# Reading a minibinder's interface with a RelE family toxin

The target is a RelE family toxin from a type II toxin-antitoxin system of Deinococcus. The site combines a stretch of strand with neighboring helices, where hydrophobic side chains lie among charged, mostly acidic ones.

Target sequence: MTGPQATGPYQVNLTPKAVEMLEAVTDRREREALLERIEALAADPELQGKALLGELRGHRSVRAVGQRYRIVYRVIRDEVVVLVIGVGRRREGNRRDVYAQIERLDADEREK

Starting sequence of the 72-residue minibinder: EEEEEEEEGTISVRAKFVLQMLKRMVEEGADLKEVLKEMIKNIKDLSPKDKYIVLMKFFKFLEKVKAKKKAQ

Backbone model:
Amino acid sequence: MTGPQATGPYQVNLTPKAVEMLEAVTDRREREALLERIEALAADPELQGKALLGELRGHRSVRAVGQRYRIVYRVIRDEVVVLVIGVGRRREGNRRDVYAQIERLDADEREK
Amino acid sequence: EEEEEEEEGTISVRAKFVLQMLKRMVEEGADLKEVLKEMIKNIKDLSPKDKYIVLMKFFKFLEKVKAKKKAQ
């Protein structure tokens, strides 16, 4: 055995937009907590959070940093990859809301 | 770790974030001094393995950017 047994085989990747949104989190402690929460998606990502509906169908979301933040991701089973497409605060009814921001992304921004 | 160079996909999410952030800065035209400042600041918290991989991949990326500018 070459190392500890992994709890999940998924690789977790970030789109360029998700990286941008993480950079916008200026509080270092909050950003570190978000990165740790994202890392945890490697294990059984379809058993975490909730499936999204509507324009974000096919994506999932988990809460982070005292439930103020959402991490929006997609599970790509055939590649064994979790792709994080956005990270941000929940601001219901506000255009800066994380879901509103992600809904405005085009297909390329969600896949890269 | 069995194959360090071929396990680029196994680096931490934090390491992936740092690498992608640095690449984005270069693609957006940030000056070299600012890029180096952010690199030094952000690699400190990475494990030695992740630090090496990030630096290796970033320098490889810079070589590709330089090659494209020469070809143009």

All structures and binding outcomes here are computational estimates, and none has been measured.

The starting binder meets the target mainly through its second helix. Binder V13 and F17 rest against hydrophobic side chains, binder K16 and Q20 hydrogen-bond to the target's strand, and binder R14, R24 and D45 form salt bridges with target E32, E23 and R28, respectively.

Each design is built on and compared with the reference, meaning the best design so far. Substitutions are always in the binder, and target residues are labeled as such.

## The start of helix 2 and the helix before it

V13T+K41E+E63K is predicted to be deleterious. In helix 2, V13 nestles against target V12, L14, I38 and E39. Threonine keeps the backbone hydrogen bond to target E39 and adds another, but loses target V12 and L14, while binder F17 also loses target L14. A hydroxyl probably suits this greasy patch less well than a methyl group, although the substitutions in helices 3 and 4, which make no steady target contact, could contribute.

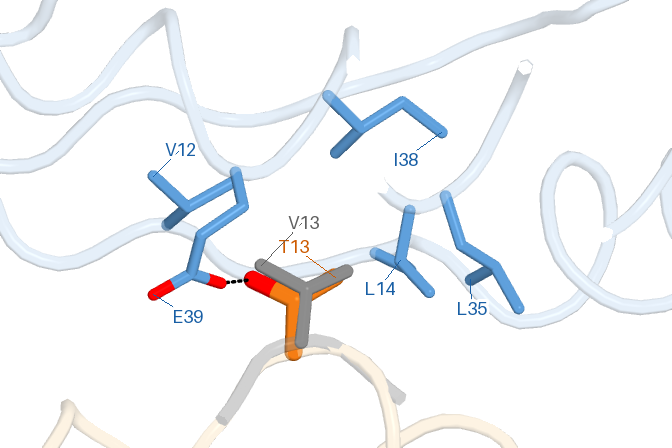
V13T is shown with the old side chain in gray, the new one in orange, and target V12, L14, L35, I38 and E39 in blue. Only one of the repeated predictions is pictured each time, with dashes for its possible hydrogen bonds; the discussion ignores those that don't recur across predictions.

E8F is predicted to be beneficial, and this design becomes the reference. Position 8 lies in helix 1, where neither glutamate nor phenylalanine touches the target consistently, so direct contacts do not explain the gain.

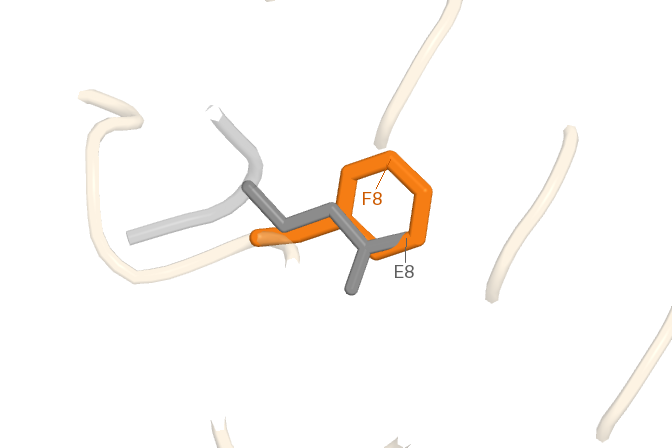
E8F is shown with no target residue close enough to be drawn.

For G9Q+V13I+K16R, the predicted effect is strongly deleterious. In the reference, G9 of helix 1 grazes target Q11, V13 occupies its hydrophobic patch, and K16 hydrogen-bonds to target N13 and the backbone of target V12. The variant cannot be placed reliably on the target. Each new side chain is larger, so crowding is plausible, but no single substitution can be blamed.

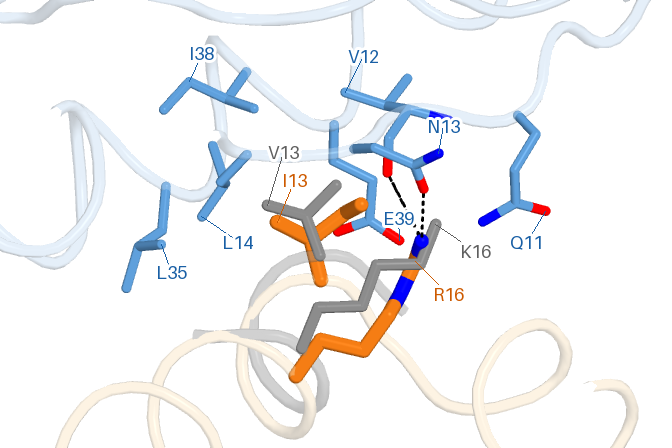
V13I and K16R are shown with target Q11, V12, N13, L14, I38 and E39.

## Along the binding face of helix 2

R24Q is predicted to be neutral and is not carried forward. Farther along helix 2, the reference's arginine forms salt bridges with target E20 and E23. Glutamine gives these up, instead touching target V19 and hydrogen-bonding to the backbone of target P16. The new contacts may offset the old, or the salt bridges may be worth little, as is common where water competes for charged groups.

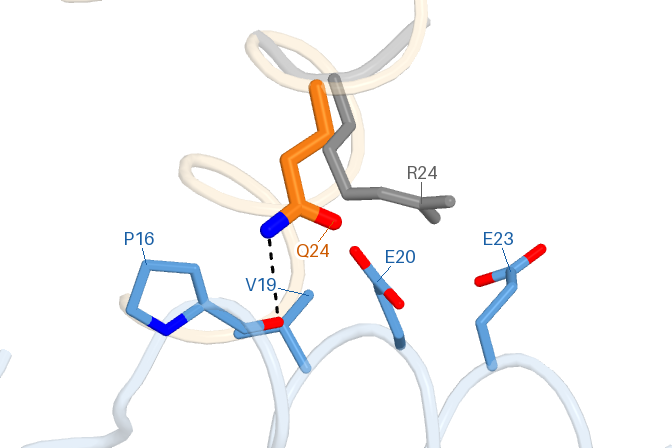
R24Q is shown beside target P16, V19, E20 and E23.

K16D+F17L+R24I is predicted to be strongly deleterious. The binder adopts a different pose. D16 lies against target L14 and L35, without lysine's hydrogen bonds to the strand, and I24 meets target R28 instead of the glutamates. Whereas F17 spans target L14, V19, L22, E23, R31 and L35, leucine retains only target L35. Losing the ring and the strand bonds together may remove what orients the helix.

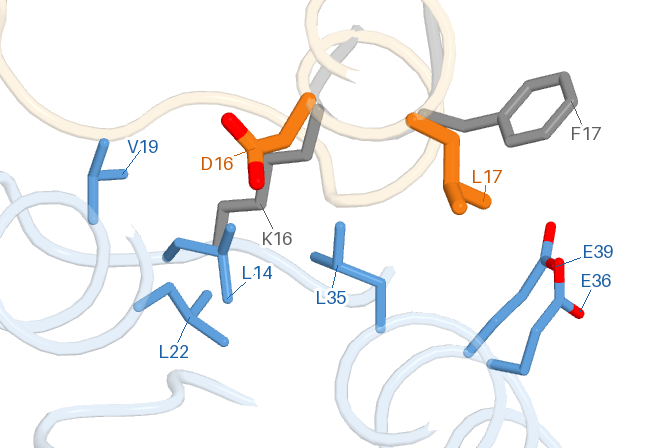
F17L and K16D are shown near target L14, V19, L22 and L35, with the old binder laid onto the new pose.

The prediction for T10R+R14N+R24Q is strongly deleterious, with no dependable binding arrangement. In the reference, T10 of helix 1 only brushes target Q11, and R14 now only skims target E32, L35, E36 and E39. Since R24Q alone is neutral, suspicion falls on the other substitutions or on the combination. Such faint contacts do not account for so large a loss.

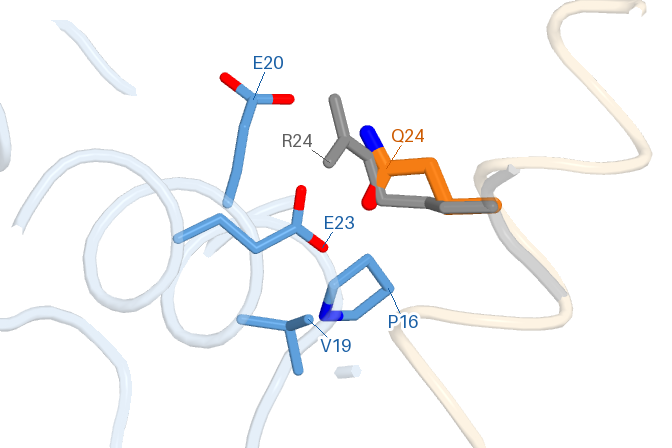
R24Q is shown with target P16, V19, E20 and E23, the variant laid onto the earlier design's pose.

S12P+F17W+R24Y is predicted to be strongly deleterious, and its position on the target is uncertain. S12, in the loop before helix 2, makes only glancing contact with target E39, but proline could restrict the backbone there. Tryptophan may be too bulky for the space F17 occupies, and tyrosine cannot form the salt bridges of R24. These possibilities cannot be separated.

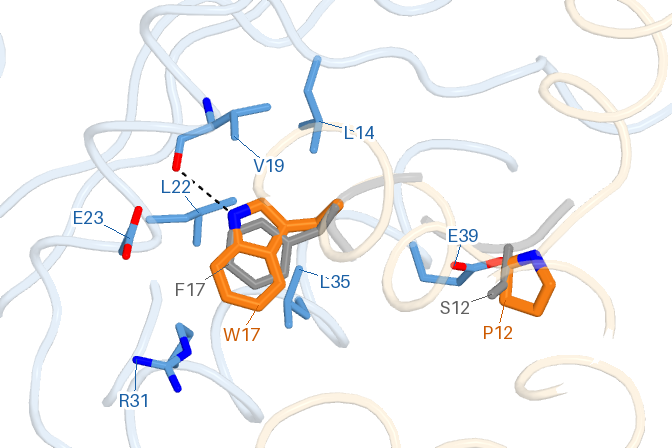
F17W and S12P are shown among target L14, V19, L22, R31, L35 and E39.

Together, R14G+F17Y+M21R are predicted to be neutral, leaving the reference unchanged. Tyrosine touches the same target residues as phenylalanine, suggesting room for its hydroxyl. In helix 2, R21 keeps methionine's contact with target E23 and adds a salt bridge to it, while G14 has only marginal contact with target L35 and E39. Glycine tends to destabilize helices, so a cost there could mask a gain elsewhere.

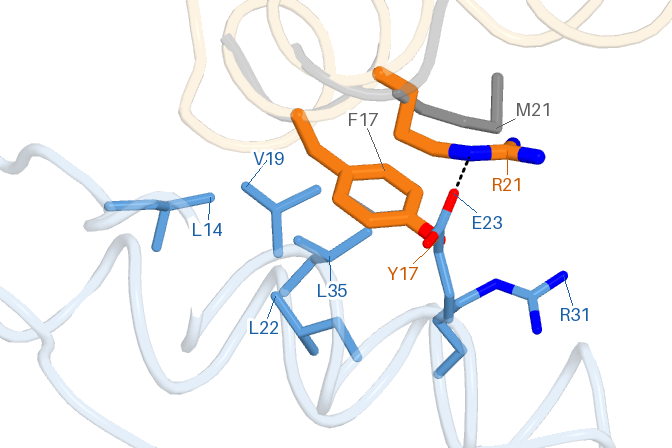
F17Y and M21R are shown with target L14, V19, L22, E23, R31 and L35.

G9Q+V13I+M21G is predicted to be deleterious. Q9 finds no lasting partner, and I13 keeps valine's contacts while also reaching target N13. G21 gives up methionine's packing against target E23 and merely grazes that residue and target V19. Lost packing and a more flexible helix are reasonable explanations, but isoleucine may also contribute, since an extra contact need not mean a better fit.

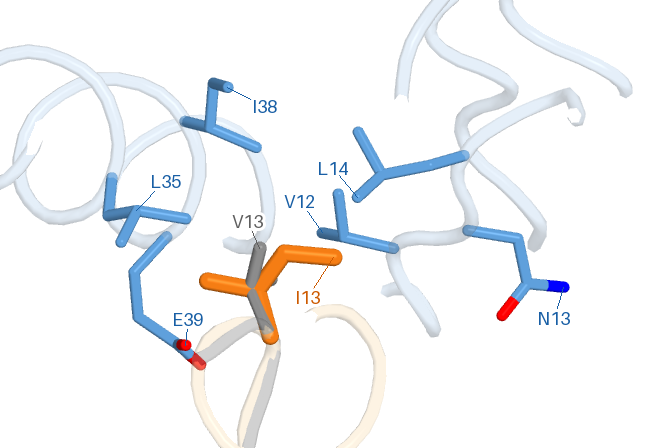
V13I is shown against target V12, N13, L14, L35, I38 and E39.

With Q20E+M21E+R24V, the predicted effect is strongly deleterious, and no trustworthy complex emerges. In the reference, Q20 touches target V19 and hydrogen-bonds to the backbone of target L14, while M21 and R24 face the acidic patch of target E20 and E23. Adding negative charges while removing a positive one probably causes repulsion there. Glutamate also lacks the hydrogen-bond donor of glutamine's amide.

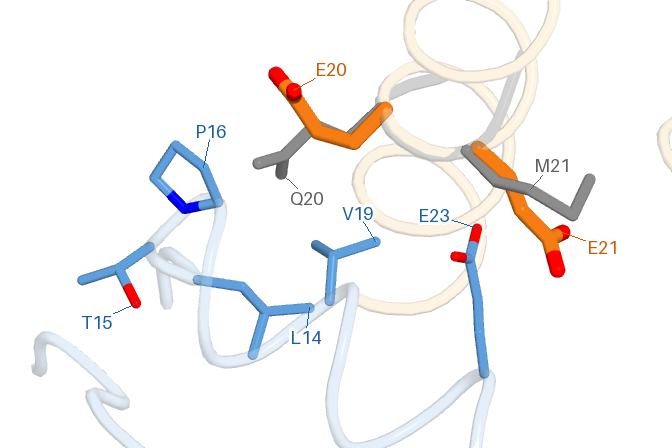
Q20E and M21E are shown near target L14, T15, P16, V19 and E23.

S12A+F17L+Q20N is predicted to be strongly deleterious, and the binder's placement is unresolved. Alanine removes a loop hydroxyl that has little to do with the target. Leucine replaces the broad ring at position 17, and asparagine shortens the side chain that reaches the backbone of target L14. Reduced reach at these central positions is a likely cause, though neither substitution is tested alone.

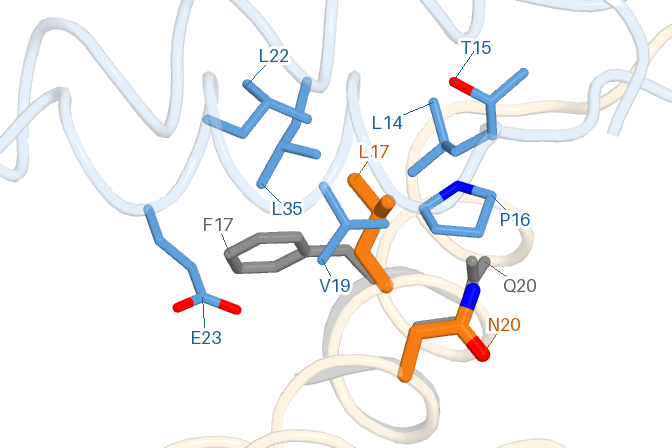
F17L and Q20N are shown with target L14, V19, L22, E23 and L35, the variant laid onto the earlier design's pose.

## The polar rim and the hydrophobic center

R14K+M25K+L32I is predicted to be beneficial, and all three substitutions join E8F in the reference. Where R14 makes only light contact, K14 lies against target E32 and L35 and forms a salt bridge with target E32. Later in helix 2, K25 replaces a methionine that has no steady partner and pairs with target E23. Position 32, in helix 3, has no steady target contact before or after. Better pairing with the acidic rim may explain the gain, but the credit belongs to the set.

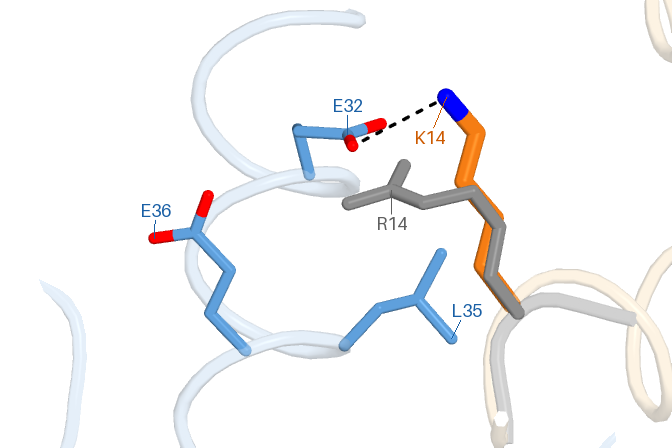
R14K is shown beside target E32, L35 and E36.

The design with G9Q+S12T+F17Y is predicted to be beneficial and becomes the reference. G9, which by now makes a backbone hydrogen bond to target Q11, gives way to a glutamine that rests against that residue and hydrogen-bonds to target N13. T12, like serine, only brushes target E39. Y17 keeps the ring's contacts with target V19, L22, R31 and L35 but loses target E23. The new strand contacts may help, although G9Q also appears in two deleterious designs, so any benefit could depend on the accompanying substitutions.

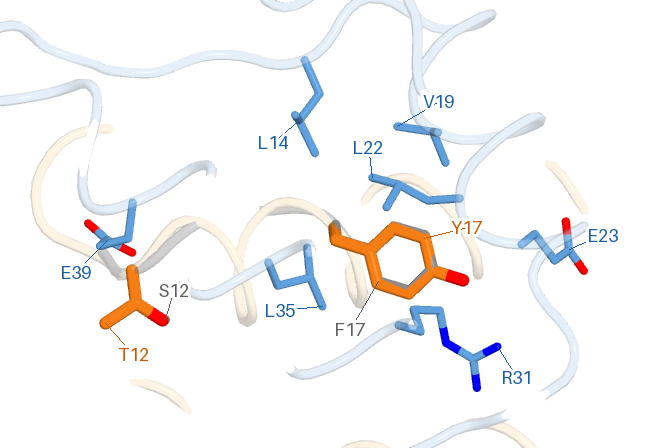
F17Y and S12T are shown with target V19, L22, E23, R31, L35 and E39.

V13A is predicted to be strongly deleterious. Alanine still touches target E39 and keeps the backbone hydrogen bond to it, but no longer reaches target V12, L14 or I38. Binder T12 settles against target E39 without making up the loss. Because this substitution stands alone, it is good evidence that filling the hydrophobic patch matters to predicted binding.

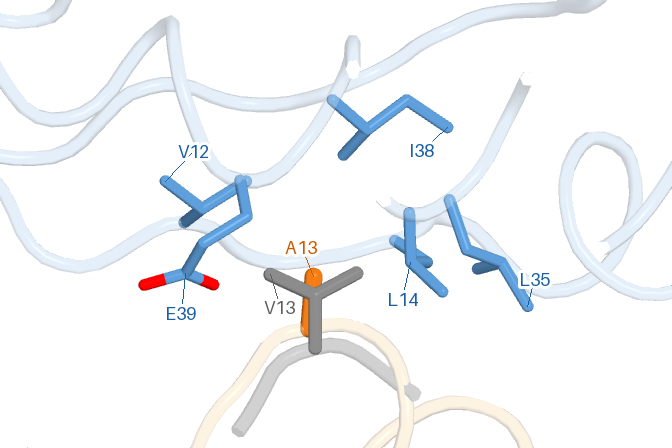
V13A is shown facing target V12, L14, L35, I38 and E39.

Q9T+Y17L+R24H is predicted to be strongly deleterious, yielding no credible docked structure. R24 only skims target V19 and E20 in this reference, so it has little contact to lose. Threonine may be too short to reproduce the bond from Q9 to target N13, and leucine removes the aromatic ring. Every design with leucine at position 17 fares badly, which implicates it, although it always arrives with other substitutions.

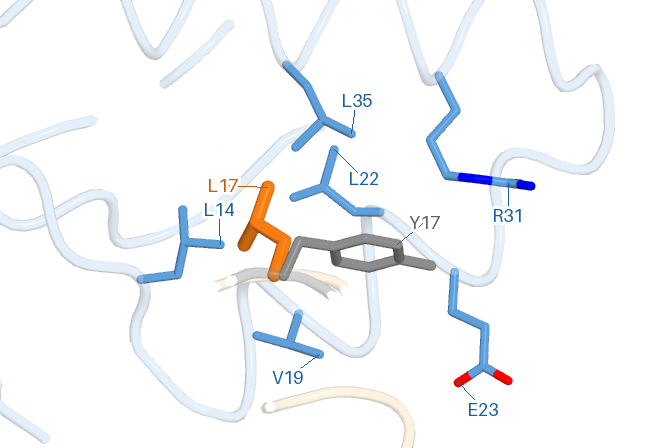
Y17L is shown among target V19, L22, R31 and L35, with the variant laid onto the earlier design's pose.

For T12V+K14E+R24Y, the prediction is strongly deleterious, and the new contacts cannot be assigned reliably. Valine removes the loop's hydroxyl, glutamate reverses the charge that pairs with target E32, and tyrosine replaces a lightly engaged arginine. Charge repulsion is a tempting explanation, but this combination cannot establish it.

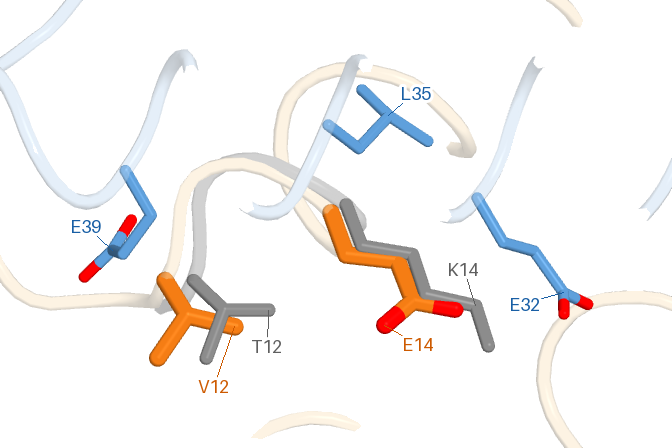
K14E and T12V are shown near target E32, L35 and E39.

K14E alone is predicted to be neutral, and the reference keeps its lysine. Glutamate still touches target L35, but the salt bridge is gone and a like charge now sits near target E32. That bridge therefore appears dispensable. The preceding loss probably involves T12V, R24Y or the combination, and the earlier gain from R14K+M25K+L32I is unlikely to rest on this bridge alone.

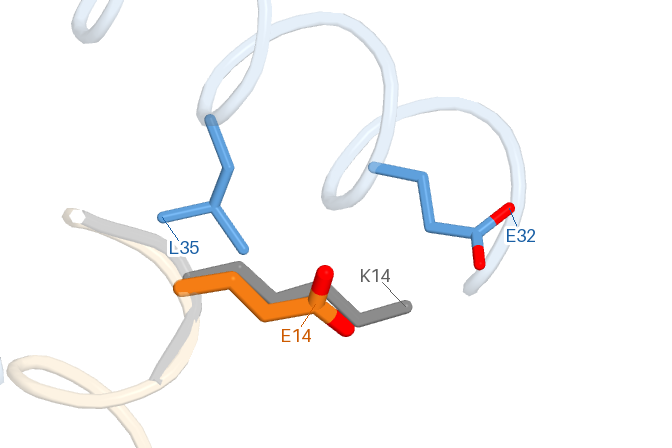
K14E is shown beside target E32 and L35.

## The interface as a whole

The best design overall has this sequence: EEEEEEEFQTITVKAKYVLQMLKRKVEEGADIKEVLKEMIKNIKDLSPKDKYIVLMKFFKFLEKVKAKKKAQ

It carries E8F+G9Q+S12T+R14K+F17Y+M25K+L32I. Relative to the start, these substitutions together are predicted to be strongly beneficial, and the interface is modelled with confidence.

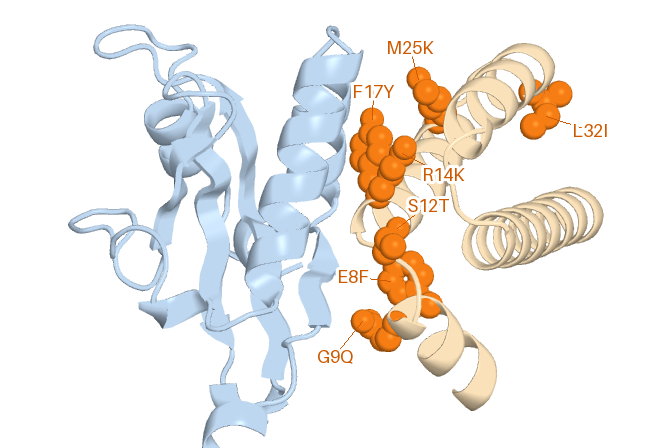
The final complex is shown with the target in pale blue, the binder in pale orange, and side chains that differ from the start as orange spheres.

The predictions favor a helix that places two well-fitted side chains on the target's hydrophobic surface. At binder position 13, valine reaches target V12, L14 and I38. Alanine appears too small, and threonine and isoleucine occur only in deleterious combinations. At position 17, phenylalanine or tyrosine covers target V19, L22, R31 and L35, whereas designs with leucine or tryptophan fare much worse.

Beside this center, the favored design hydrogen-bonds to the target's strand through long polar side chains: Q9, K16 and Q20. At the rim, binder M21 and K25 meet target E23, and binder D45, in a loop, pairs with target R28. Individual salt bridges from positions 14 and 24 seem optional, since each position tolerates a substitution that removes them. The predictions argue against shrinking V13 and, less directly, against losing the ring at 17, replacing K16 or Q20, or bringing acidic side chains at 20 and 21 toward target E20 and E23.